The target is a gamma-glutamylcyclotransferase family protein from Kordiimonas. The site lies mostly across its beta strands, where exposed nonpolar side chains are bordered by charged residues and loops.

Target sequence: MPSYIWIQAIMVERKIQVFFYGALMSSDVMQSLGIKRRAFAPAQISGYELIIGSSATLVDSGDGIVYGILANLTHTELKQVYESHTSSVGLAGYVPEPVLVQTRGGKVVASLTYIMPEVENAAPRPGYVEKILEAAKSYGFPAWYRTHIQRFLPQSEERVA

The starting design, an 82-residue minibinder: KFKKKDDDDDDGPYSSSSAKSDIYEYWIEKFFKAARKLMRQMKKQRSKDDDDDDDEEYEEKFLKQIQEAYKQFMRFFAEAFQ

Modelled complex:
């Protein structure tokens, strides 16, 4: 069986594993950036905590867990995501960082994730957290994690002073 | 415009190979930070039921996965930053 030959024959453009934990978990958001729909694997990383200010980001956490999806993107697709002039999804200023992702089968996959180093402590755009929460429900992330996401919904009395 | 920036007259001795080496070390440190985060989580999961310190078989399988992940990381690091 020429396993190496099939790899060489079908490899047109190298792909990079990326862990998405924010709005890009929504297939509608991904499609709006020109990324073809395809199945993404639910996954998690350890030692981080999700926070959502004006956009989603990760901070170091000793025991924290972040749930997300593992996507396999080409260099061209990554440029579409992070260099798009339509920055409507809030990806400008994100910085890549290596992470070790666990899939549900227990496999460890080296991936990039993108972190906003200085997230504004402002409310996210309307509907932003809801997209993340809906994706988290769709991928079957734990109830405690969905509750954590819900704490960032911008309808609280944040303007009370 | 910003003319002081055009030709870095500060020096050319900090060659691209030297700057790449520093970036390389930085990313390798980030990778091993990620590996330690994962190892800590997996130790917590193992100890919750059986406090056996003898985890050599499990740790060797885990280290093998980390070794494979390191190869993957080095590949896409070169591709993402080339």
């Amino acid at each position: 069986m020429p396993s190496y030959i099939w790899i060489q024959a079908i490899m047109v453009e190298r792909k990079i594993q990326v862990f998405f934990y924010g709005a890009l978990m929504s297939s509608d958001v991904m499609q709006s950036l020109g990324i073809k729909r395809r199945a993404f694997a639910p996954a998690q990383i350890s030692g981080y905590e999700l926070i959502i200010g004006s956009s989603a980001t990760l901070v170091d956490s000793g025991d924290g867990i972040v749930y997300g999806i593992l996507a396999n993107l080409t260099h061209t697709e990554l440029k579409q995501v992070y260099e798009s002039h339509t920055s409507s999804v809030g990806l400008a200023g994100y910085v890549p960082e290596p992470v070790l992702v666990q899939t549900r089968g227990g496999k460890v996959v080296a991936s990039l994730t993108y972190i906003m180093p200085e997230v504004e402590n402002a409310a996210p755009r309307p509907g932003y957290v809801e997209k993340i929460l809906e994706a988290a429900k769709s991928y079957g992330f734990p109830a405690w994690y969905r509750t954590h996401i819900q704490r960032f919904l911008p309808q609280s009395e944040e303007r009370v002073a | 415009k910003f003319k002081k920036k055009d030709d870095d007259d500060d020096d050319g001795p900090y060659s691209s190979s030297s700057a790449k080496s520093d970036i390389y070390e930085y990313w390798i440190e980030k990778f091993f930070k990620a590996a330690r985060k994962l190892m800590r989580q997996m130790k917590k999961q193992r100890s919750k039921d059986d406090d056996d310190d003898d985890d050599e078989e499990y740790e060797e399988k885990f280290l093998k996965q980390i070794q494979e992940a390191y190869k993957q990381f080095m590949r896409f690091f070169a591709e993402a930053f080339q």

All structures and binding outcomes here come from computation, and none has been measured.

The binder lays two helices on the site. The first runs from the target's Pro96, Pro98 and Leu100 toward its acidic Asp60 and Asp63. The second crosses the target's Val108, Ala110 and Ile16. Each candidate is made from, and compared with, the current lead, initially the starting design. All replacements are in the binder.

## Candidate 1: positions 38 and 40

Changing leucine 38 to tyrosine and arginine 40 to proline gives a much poorer predicted binder. Tyr38 keeps leucine's target partners, Leu100, Gln102 and Val108, but Pro40 loses arginine's hydrogen bond to the target's Gly62 backbone. Proline also lacks the amide hydrogen a helix relies on, so it may distort the first helix.

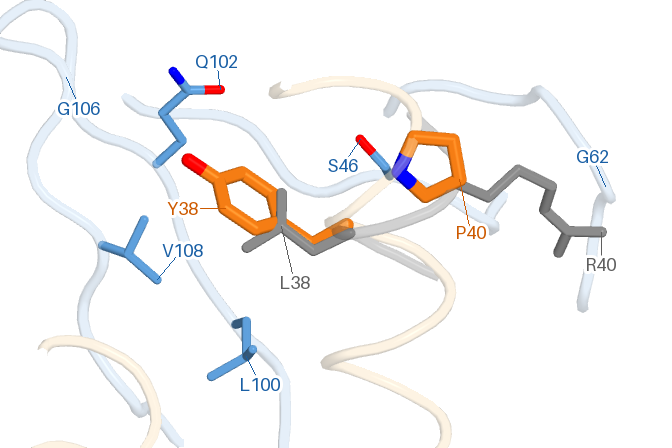
Leucine 38 to tyrosine and arginine 40 to proline, old side chains gray and new orange, with target Gly62, Leu100, Gln102 and Val108 in blue. Each close-up shows one of several predicted models, with close polar atoms joined by dashes; the text counts only contacts that most of the models share.

## Candidate 2: positions 30, 31 and 37

With lysine 30 to isoleucine, phenylalanine 31 to glycine and lysine 37 to tyrosine, the design is far less likely to bind, by the model. No reliable arrangement of the complex emerges, so only the old contacts offer clues. Glycine cannot cover target Leu100 as Phe31 does, and tyrosine cannot form Lys37's salt bridge to target Asp60.

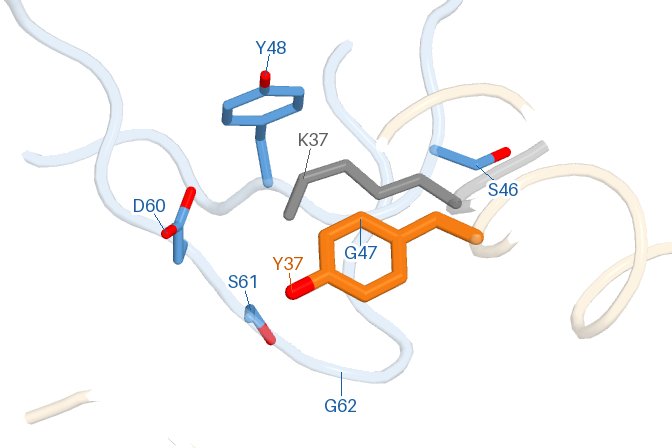
Lysine 37 to tyrosine, with target Gly47, Tyr48 and Asp60.

## Candidate 3: positions 37 and 44

This candidate takes lysine 37 to asparagine and lysine 44 to arginine, and is predicted to bind worse. Arg44 preserves the salt bridge to target Asp63. The shorter, neutral Asn37 loses both the bridge to target Asp60 and a hydrogen bond to the target's Gly47 backbone, which may contribute.

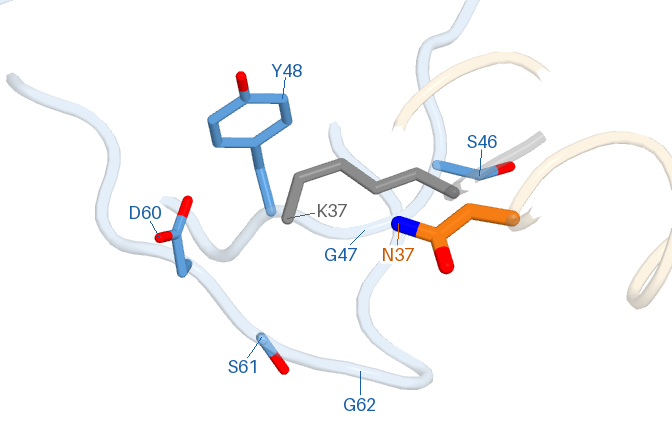
Lysine 37 to asparagine, beside target Ser46, Gly47 and Asp60.

## Candidate 4: positions 35, 73 and 79

Alanine 35 to tryptophan, phenylalanine 73 to methionine and glutamate 79 to aspartate leave the design inferior by the score. The binder shifts on the site. Met73 adds contact with target Ser111 and Leu112, but Trp35 only grazes target Leu100 despite its bulk, and Asp79 loses the salt bridge to target Arg14.

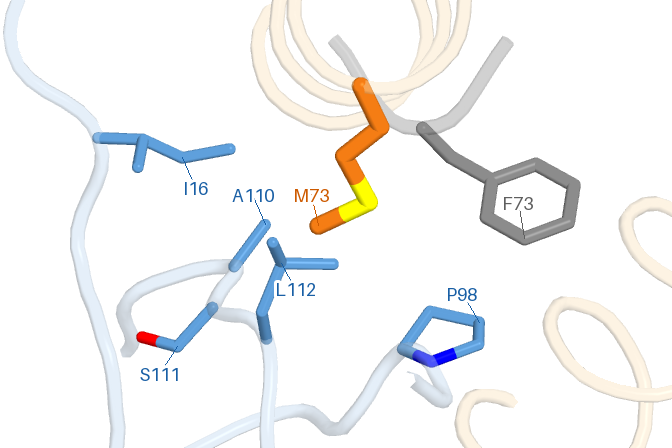
Phenylalanine 73 to methionine near target Pro98, Ser111 and Leu112, with the old binder overlaid on the new pose.

## Candidate 5: positions 31, 38 and 76

Phenylalanine 31 goes to glutamate, leucine 38 to methionine and phenylalanine 76 to tyrosine, and the result is predicted to bind far worse. The model cannot place it with confidence. In the current lead, Phe31 meets target Leu100 and Phe76 meets target Ile16, Ala110 and Leu112. These nonpolar surfaces probably offer little to a charge or a hydroxyl.

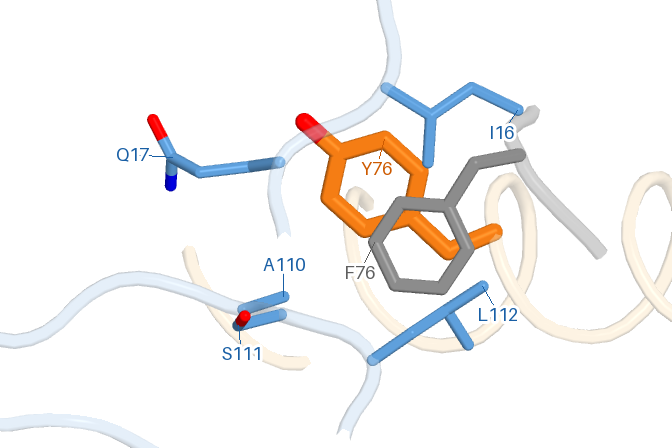
Phenylalanine 76 to tyrosine, with target Ile16, Ala110 and Leu112.

## Candidate 6: positions 27 and 65

Tryptophan 27 to tyrosine, with glutamine 65 to tryptophan, makes a poorer predicted binder. Trp27 spans the target's Pro96, Glu97, Pro98 and Leu112, whereas the smaller tyrosine keeps only Pro98. Trp65 still touches target Val108, but without glutamine's hydrogen bond. Either loss could matter.

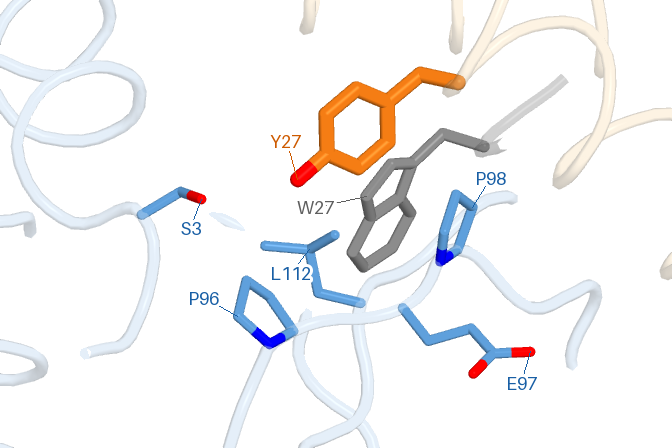
Tryptophan 27 to tyrosine, near target Pro96, Pro98 and Leu112.

## Candidate 7: positions 27, 30 and 33

By the model, a design carrying tryptophan 27 to valine, lysine 30 to isoleucine and lysine 33 to asparagine is much less likely to bind. Its placement is too uncertain to read new contacts. Plausible costs include losing the broad Trp27 ring and Lys33's salt bridge to target Asp60.

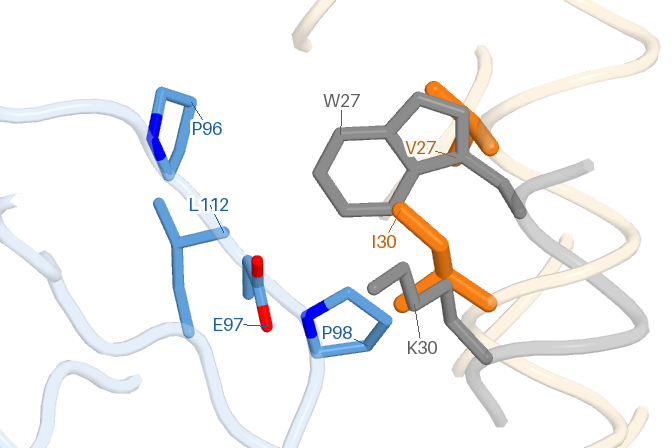
Tryptophan 27 to valine and lysine 30 to isoleucine, with target Pro96, Glu97 and Pro98.

## Candidate 8: positions 31 and 79

The pairing of phenylalanine 31 to valine with glutamate 79 to aspartate is far inferior by the score. The binder moves, and Val31 meets the target at Pro98 instead of Leu100. Asp79 retains the salt bridge to target Arg14, so suspicion falls on the missing ring, though neither replacement is tested alone.

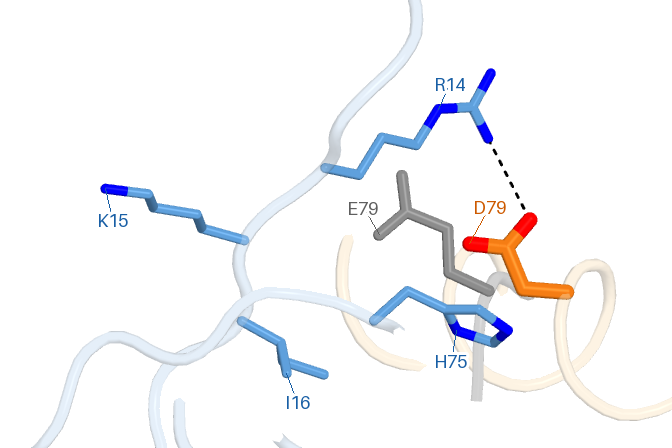
Glutamate 79 to aspartate, beside target Arg14 and Ile16.

## Candidate 9: positions 30 and 35

After changing lysine 30 to glutamine and alanine 35 to serine, the design is predicted to bind worse. Gln30 stays against target Pro98 but leaves target Glu97, an acidic neighbor that may prefer lysine's charge. Ser35, like alanine, only brushes target Leu100.

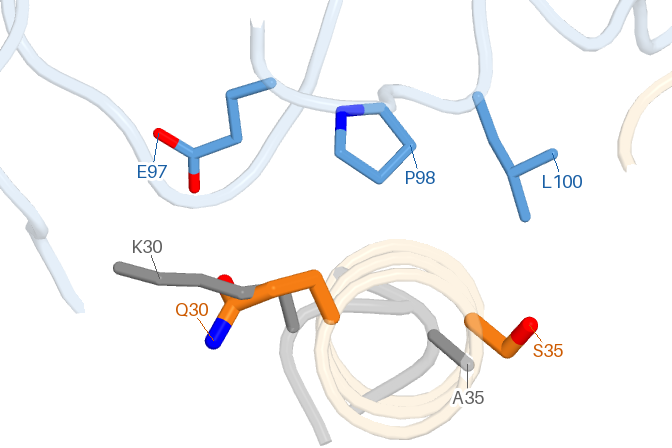
Lysine 30 to glutamine and alanine 35 to serine, with target Glu97, Pro98 and Leu100.

## Candidate 10: positions 34 and 79

Alanine 34 to lysine and glutamate 79 to arginine produce a far poorer predicted binder. It has no dependable placement. Ala34 sits against target Val99, where lysine may not fit, and Arg79 would put a like charge beside target Arg14.

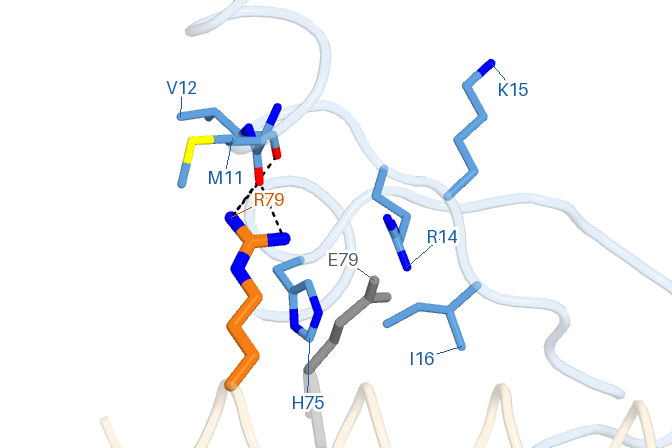
Glutamate 79 to arginine, with target Arg14, Lys15 and Ile16.

## Candidate 11: positions 40, 44 and 79

Here arginine 40 goes to glutamate, lysine 44 to leucine and glutamate 79 to asparagine, and the design is less likely to bind, by the model. Each replacement removes a polar link to the target: respectively, the hydrogen bond to Gly62 and the salt bridges to Asp63 and Arg14. The target's acidic loop probably suits the original positive side chains better.

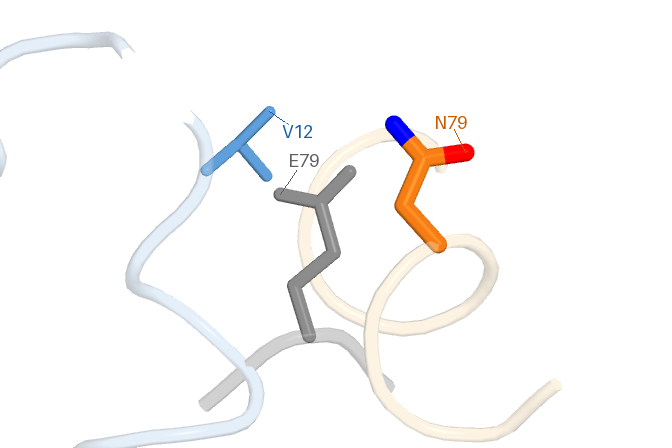
Glutamate 79 to asparagine, with target Val12 and the old binder superimposed on the new pose.

## Candidate 12: positions 31 and 79

With phenylalanine 31 to alanine and glutamate 79 to glutamine, the binder is predicted to bind much worse. Ala31 no longer reaches target Leu100, Gln79 finds no lasting partner, and binder Gln65 lets go of target Val108. Every candidate lacking Phe31 has fallen far behind, suggesting that this ring helps seat the binder.

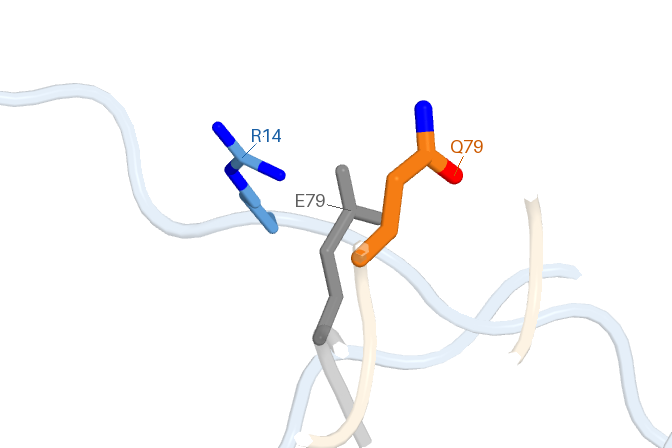
Glutamate 79 to glutamine, with target Arg14 and the old binder overlaid on the new pose.

## Candidate 13: positions 42, 65 and 66

The combination of methionine 42 to glutamine, glutamine 65 to arginine and isoleucine 66 to tyrosine is inferior by the score. Binder positions 42 and 66 remain at the fringe of the interface. The likelier cost is Arg65, which loses both the packing against target Val108 and the hydrogen bond to its backbone.

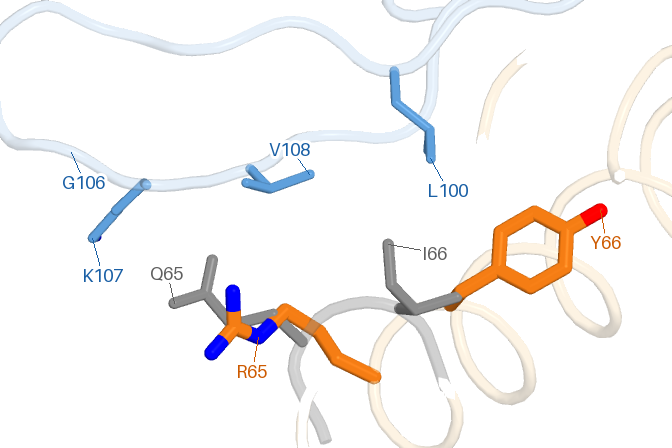
Glutamine 65 to arginine and isoleucine 66 to tyrosine, near target Leu100 and Val108.

## Candidate 14: positions 79 and 80

Glutamate 79 to isoleucine and alanine 80 to tryptophan give a better predicted binder. Ile79 gives up the salt bridge but still rests on target Arg14 and adds target Ile16. Where alanine made no consistent contact, Trp80 reaches target Ile16 and Pro96, and its backbone hydrogen-bonds to target His75. Tyr14, in a binder loop, also settles on target Val95 and Pro96, hydrogen-bonding to the latter's backbone.

Covering more nonpolar surface appears to outweigh the lost charge pair. Both replacements are carried forward in what is now the current lead.

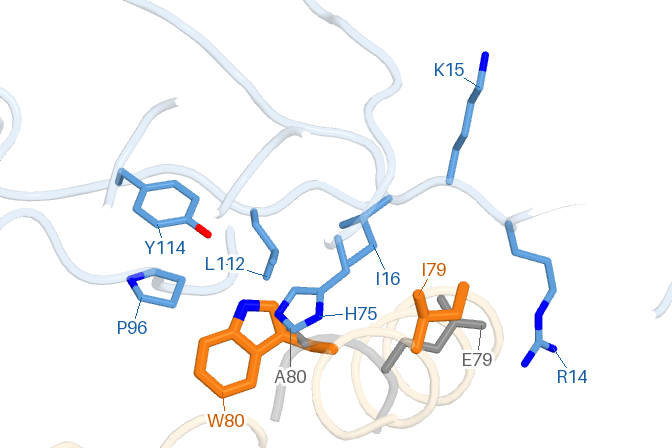
Glutamate 79 to isoleucine and alanine 80 to tryptophan, with target Arg14, Ile16, His75 and Pro96.

## Candidate 15: positions 37 and 38

Changing lysine 37 to asparagine and leucine 38 to isoleucine makes the design far less likely to bind, by the model. Asn37 again loses the polar links to target Gly47 and Asp60, though binder Lys30 now pairs with that aspartate. Ile38 trades target Val108 for Leu100. Isoleucine branches close to the backbone and may sit less well in the helix, but the contacts do not fully explain so large a drop.

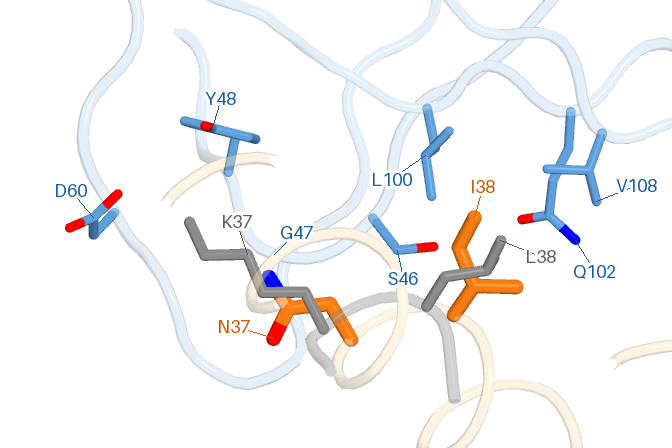
Lysine 37 to asparagine and leucine 38 to isoleucine, with target Gly47, Asp60, Leu100 and Val108.

## Candidate 16: positions 14, 37 and 80

This design takes tyrosine 14 to valine, lysine 37 to threonine and tryptophan 80 to threonine, and is predicted to bind worse. Val14 disengages and Thr80 only skims the surface, so target Pro96 loses two aromatic partners. Thr37 touches target Ser46 in place of lysine's contacts, while binder Lys30 again pairs with target Asp60.

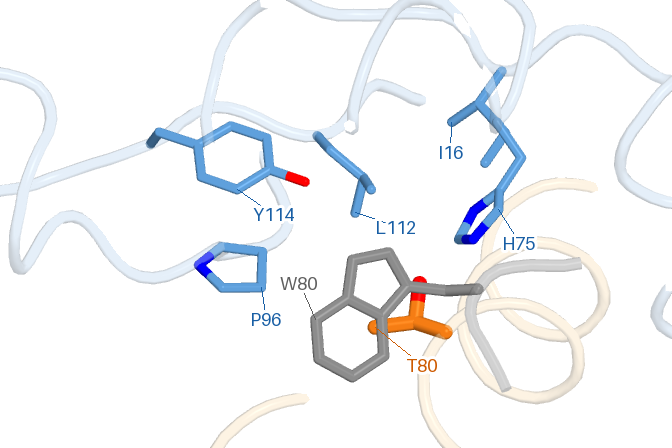
Tryptophan 80 to threonine, near target Ile16, Pro96 and Leu112.

## Candidate 17: positions 37 and 80

Lysine 37 to threonine and tryptophan 80 to tyrosine leave the design about level with the current lead by the score, and neither is kept. Tyr80 holds on to target Pro96. Thr37 again meets target Ser46, and new salt bridges from binder Lys30 to target Asp60 and Glu97 may compensate for the missing lysine. Since candidate 16 shares Thr37, its decline points to the loss of a ring at binder position 14, 80 or both.

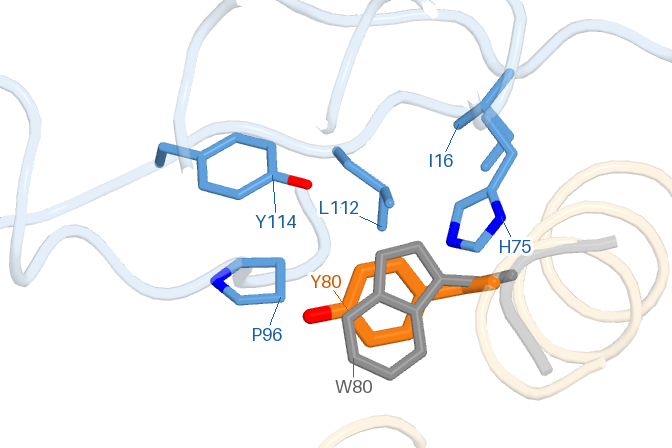
Tryptophan 80 to tyrosine, with target Ile16, His75 and Pro96.

## Candidate 18: positions 41, 69 and 76

With glutamine 41 to histidine, alanine 69 to glutamine and phenylalanine 76 to isoleucine, the design is predicted to bind better. His41 stays against target Ser46, losing a hydrogen bond there but reaching target Ile65. Ala69 touched only target Ala110. Gln69 extends to the target's Leu100, Val108 and Val109 and hydrogen-bonds to its backbone at Val108 and Ala110, while binder Gln65 loses its own bond there. An amide both donates and accepts hydrogen bonds, which suits exposed strand backbone.

Ile76 keeps target Ile16 and Ala110 and exchanges target Gln17 for Ser111 and Leu112. The gain cannot be assigned to one replacement, and all three are carried forward.

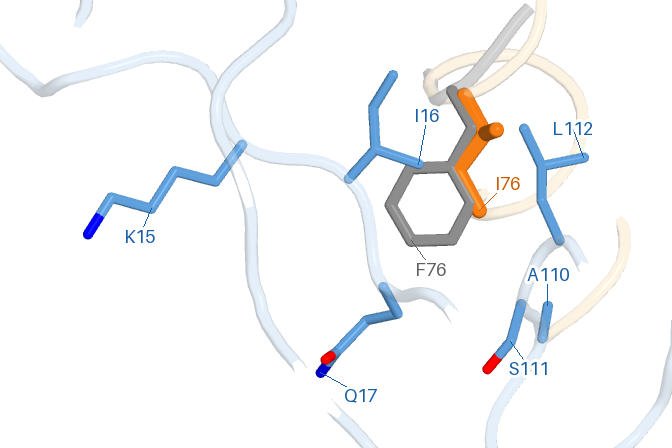
Phenylalanine 76 to isoleucine, among target Ile16, Ala110, Ser111 and Leu112.

## What the predictions favor

Candidate 18 is the best design overall and is predicted to bind far better than the start, with a confidently modelled interface. It differs from the start by His41, Gln69, Ile76, Ile79 and Trp80.

Final sequence: KFKKKDDDDDDGPYSSSSAKSDIYEYWIEKFFKAARKLMRHMKKQRSKDDDDDDDEEYEEKFLKQIQEQYKQFMRIFAIWFQ

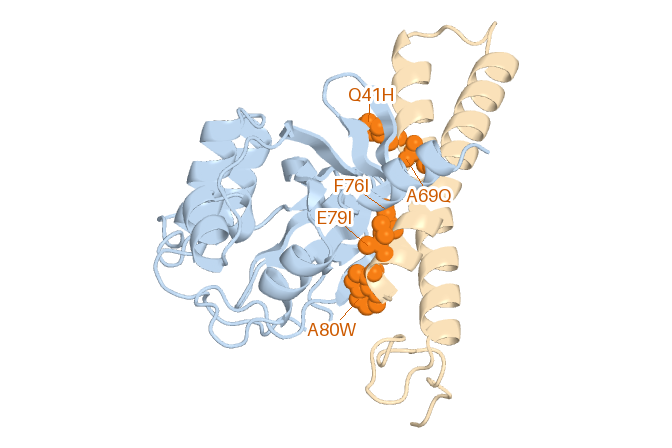
The final complex, with the target pale blue, the binder pale orange and side chains that differ from the start as orange spheres.

Because replacements always come in groups, preferences at single positions are inferences. On the binder's first helix, the predictions favor large aromatics at 27 and 31 over the target's Pro96 to Leu100 stretch, a small residue at 34 and leucine at 38. Positive side chains at 30, 33, 40 and 44 suit the target's Glu97, Asp60 and Asp63, and histidine fits at 41. Lysine serves well at 37, although threonine can be tolerated.

On the second helix, they favor glutamines at 65 and 69, the latter bonding to the target's strand backbone, and isoleucines at 76 and 79 around target Ile16. Aromatic rings at binder positions 80 and 14 cover target Pro96.

The predictions argue against shrinking the rings at binder positions 27 and 31, putting proline in the first helix, crowding position 34, or using asparagine at 37. They also disfavor stripping positive charge from beside the target's acidic loop, or placing it next to the target's Arg14.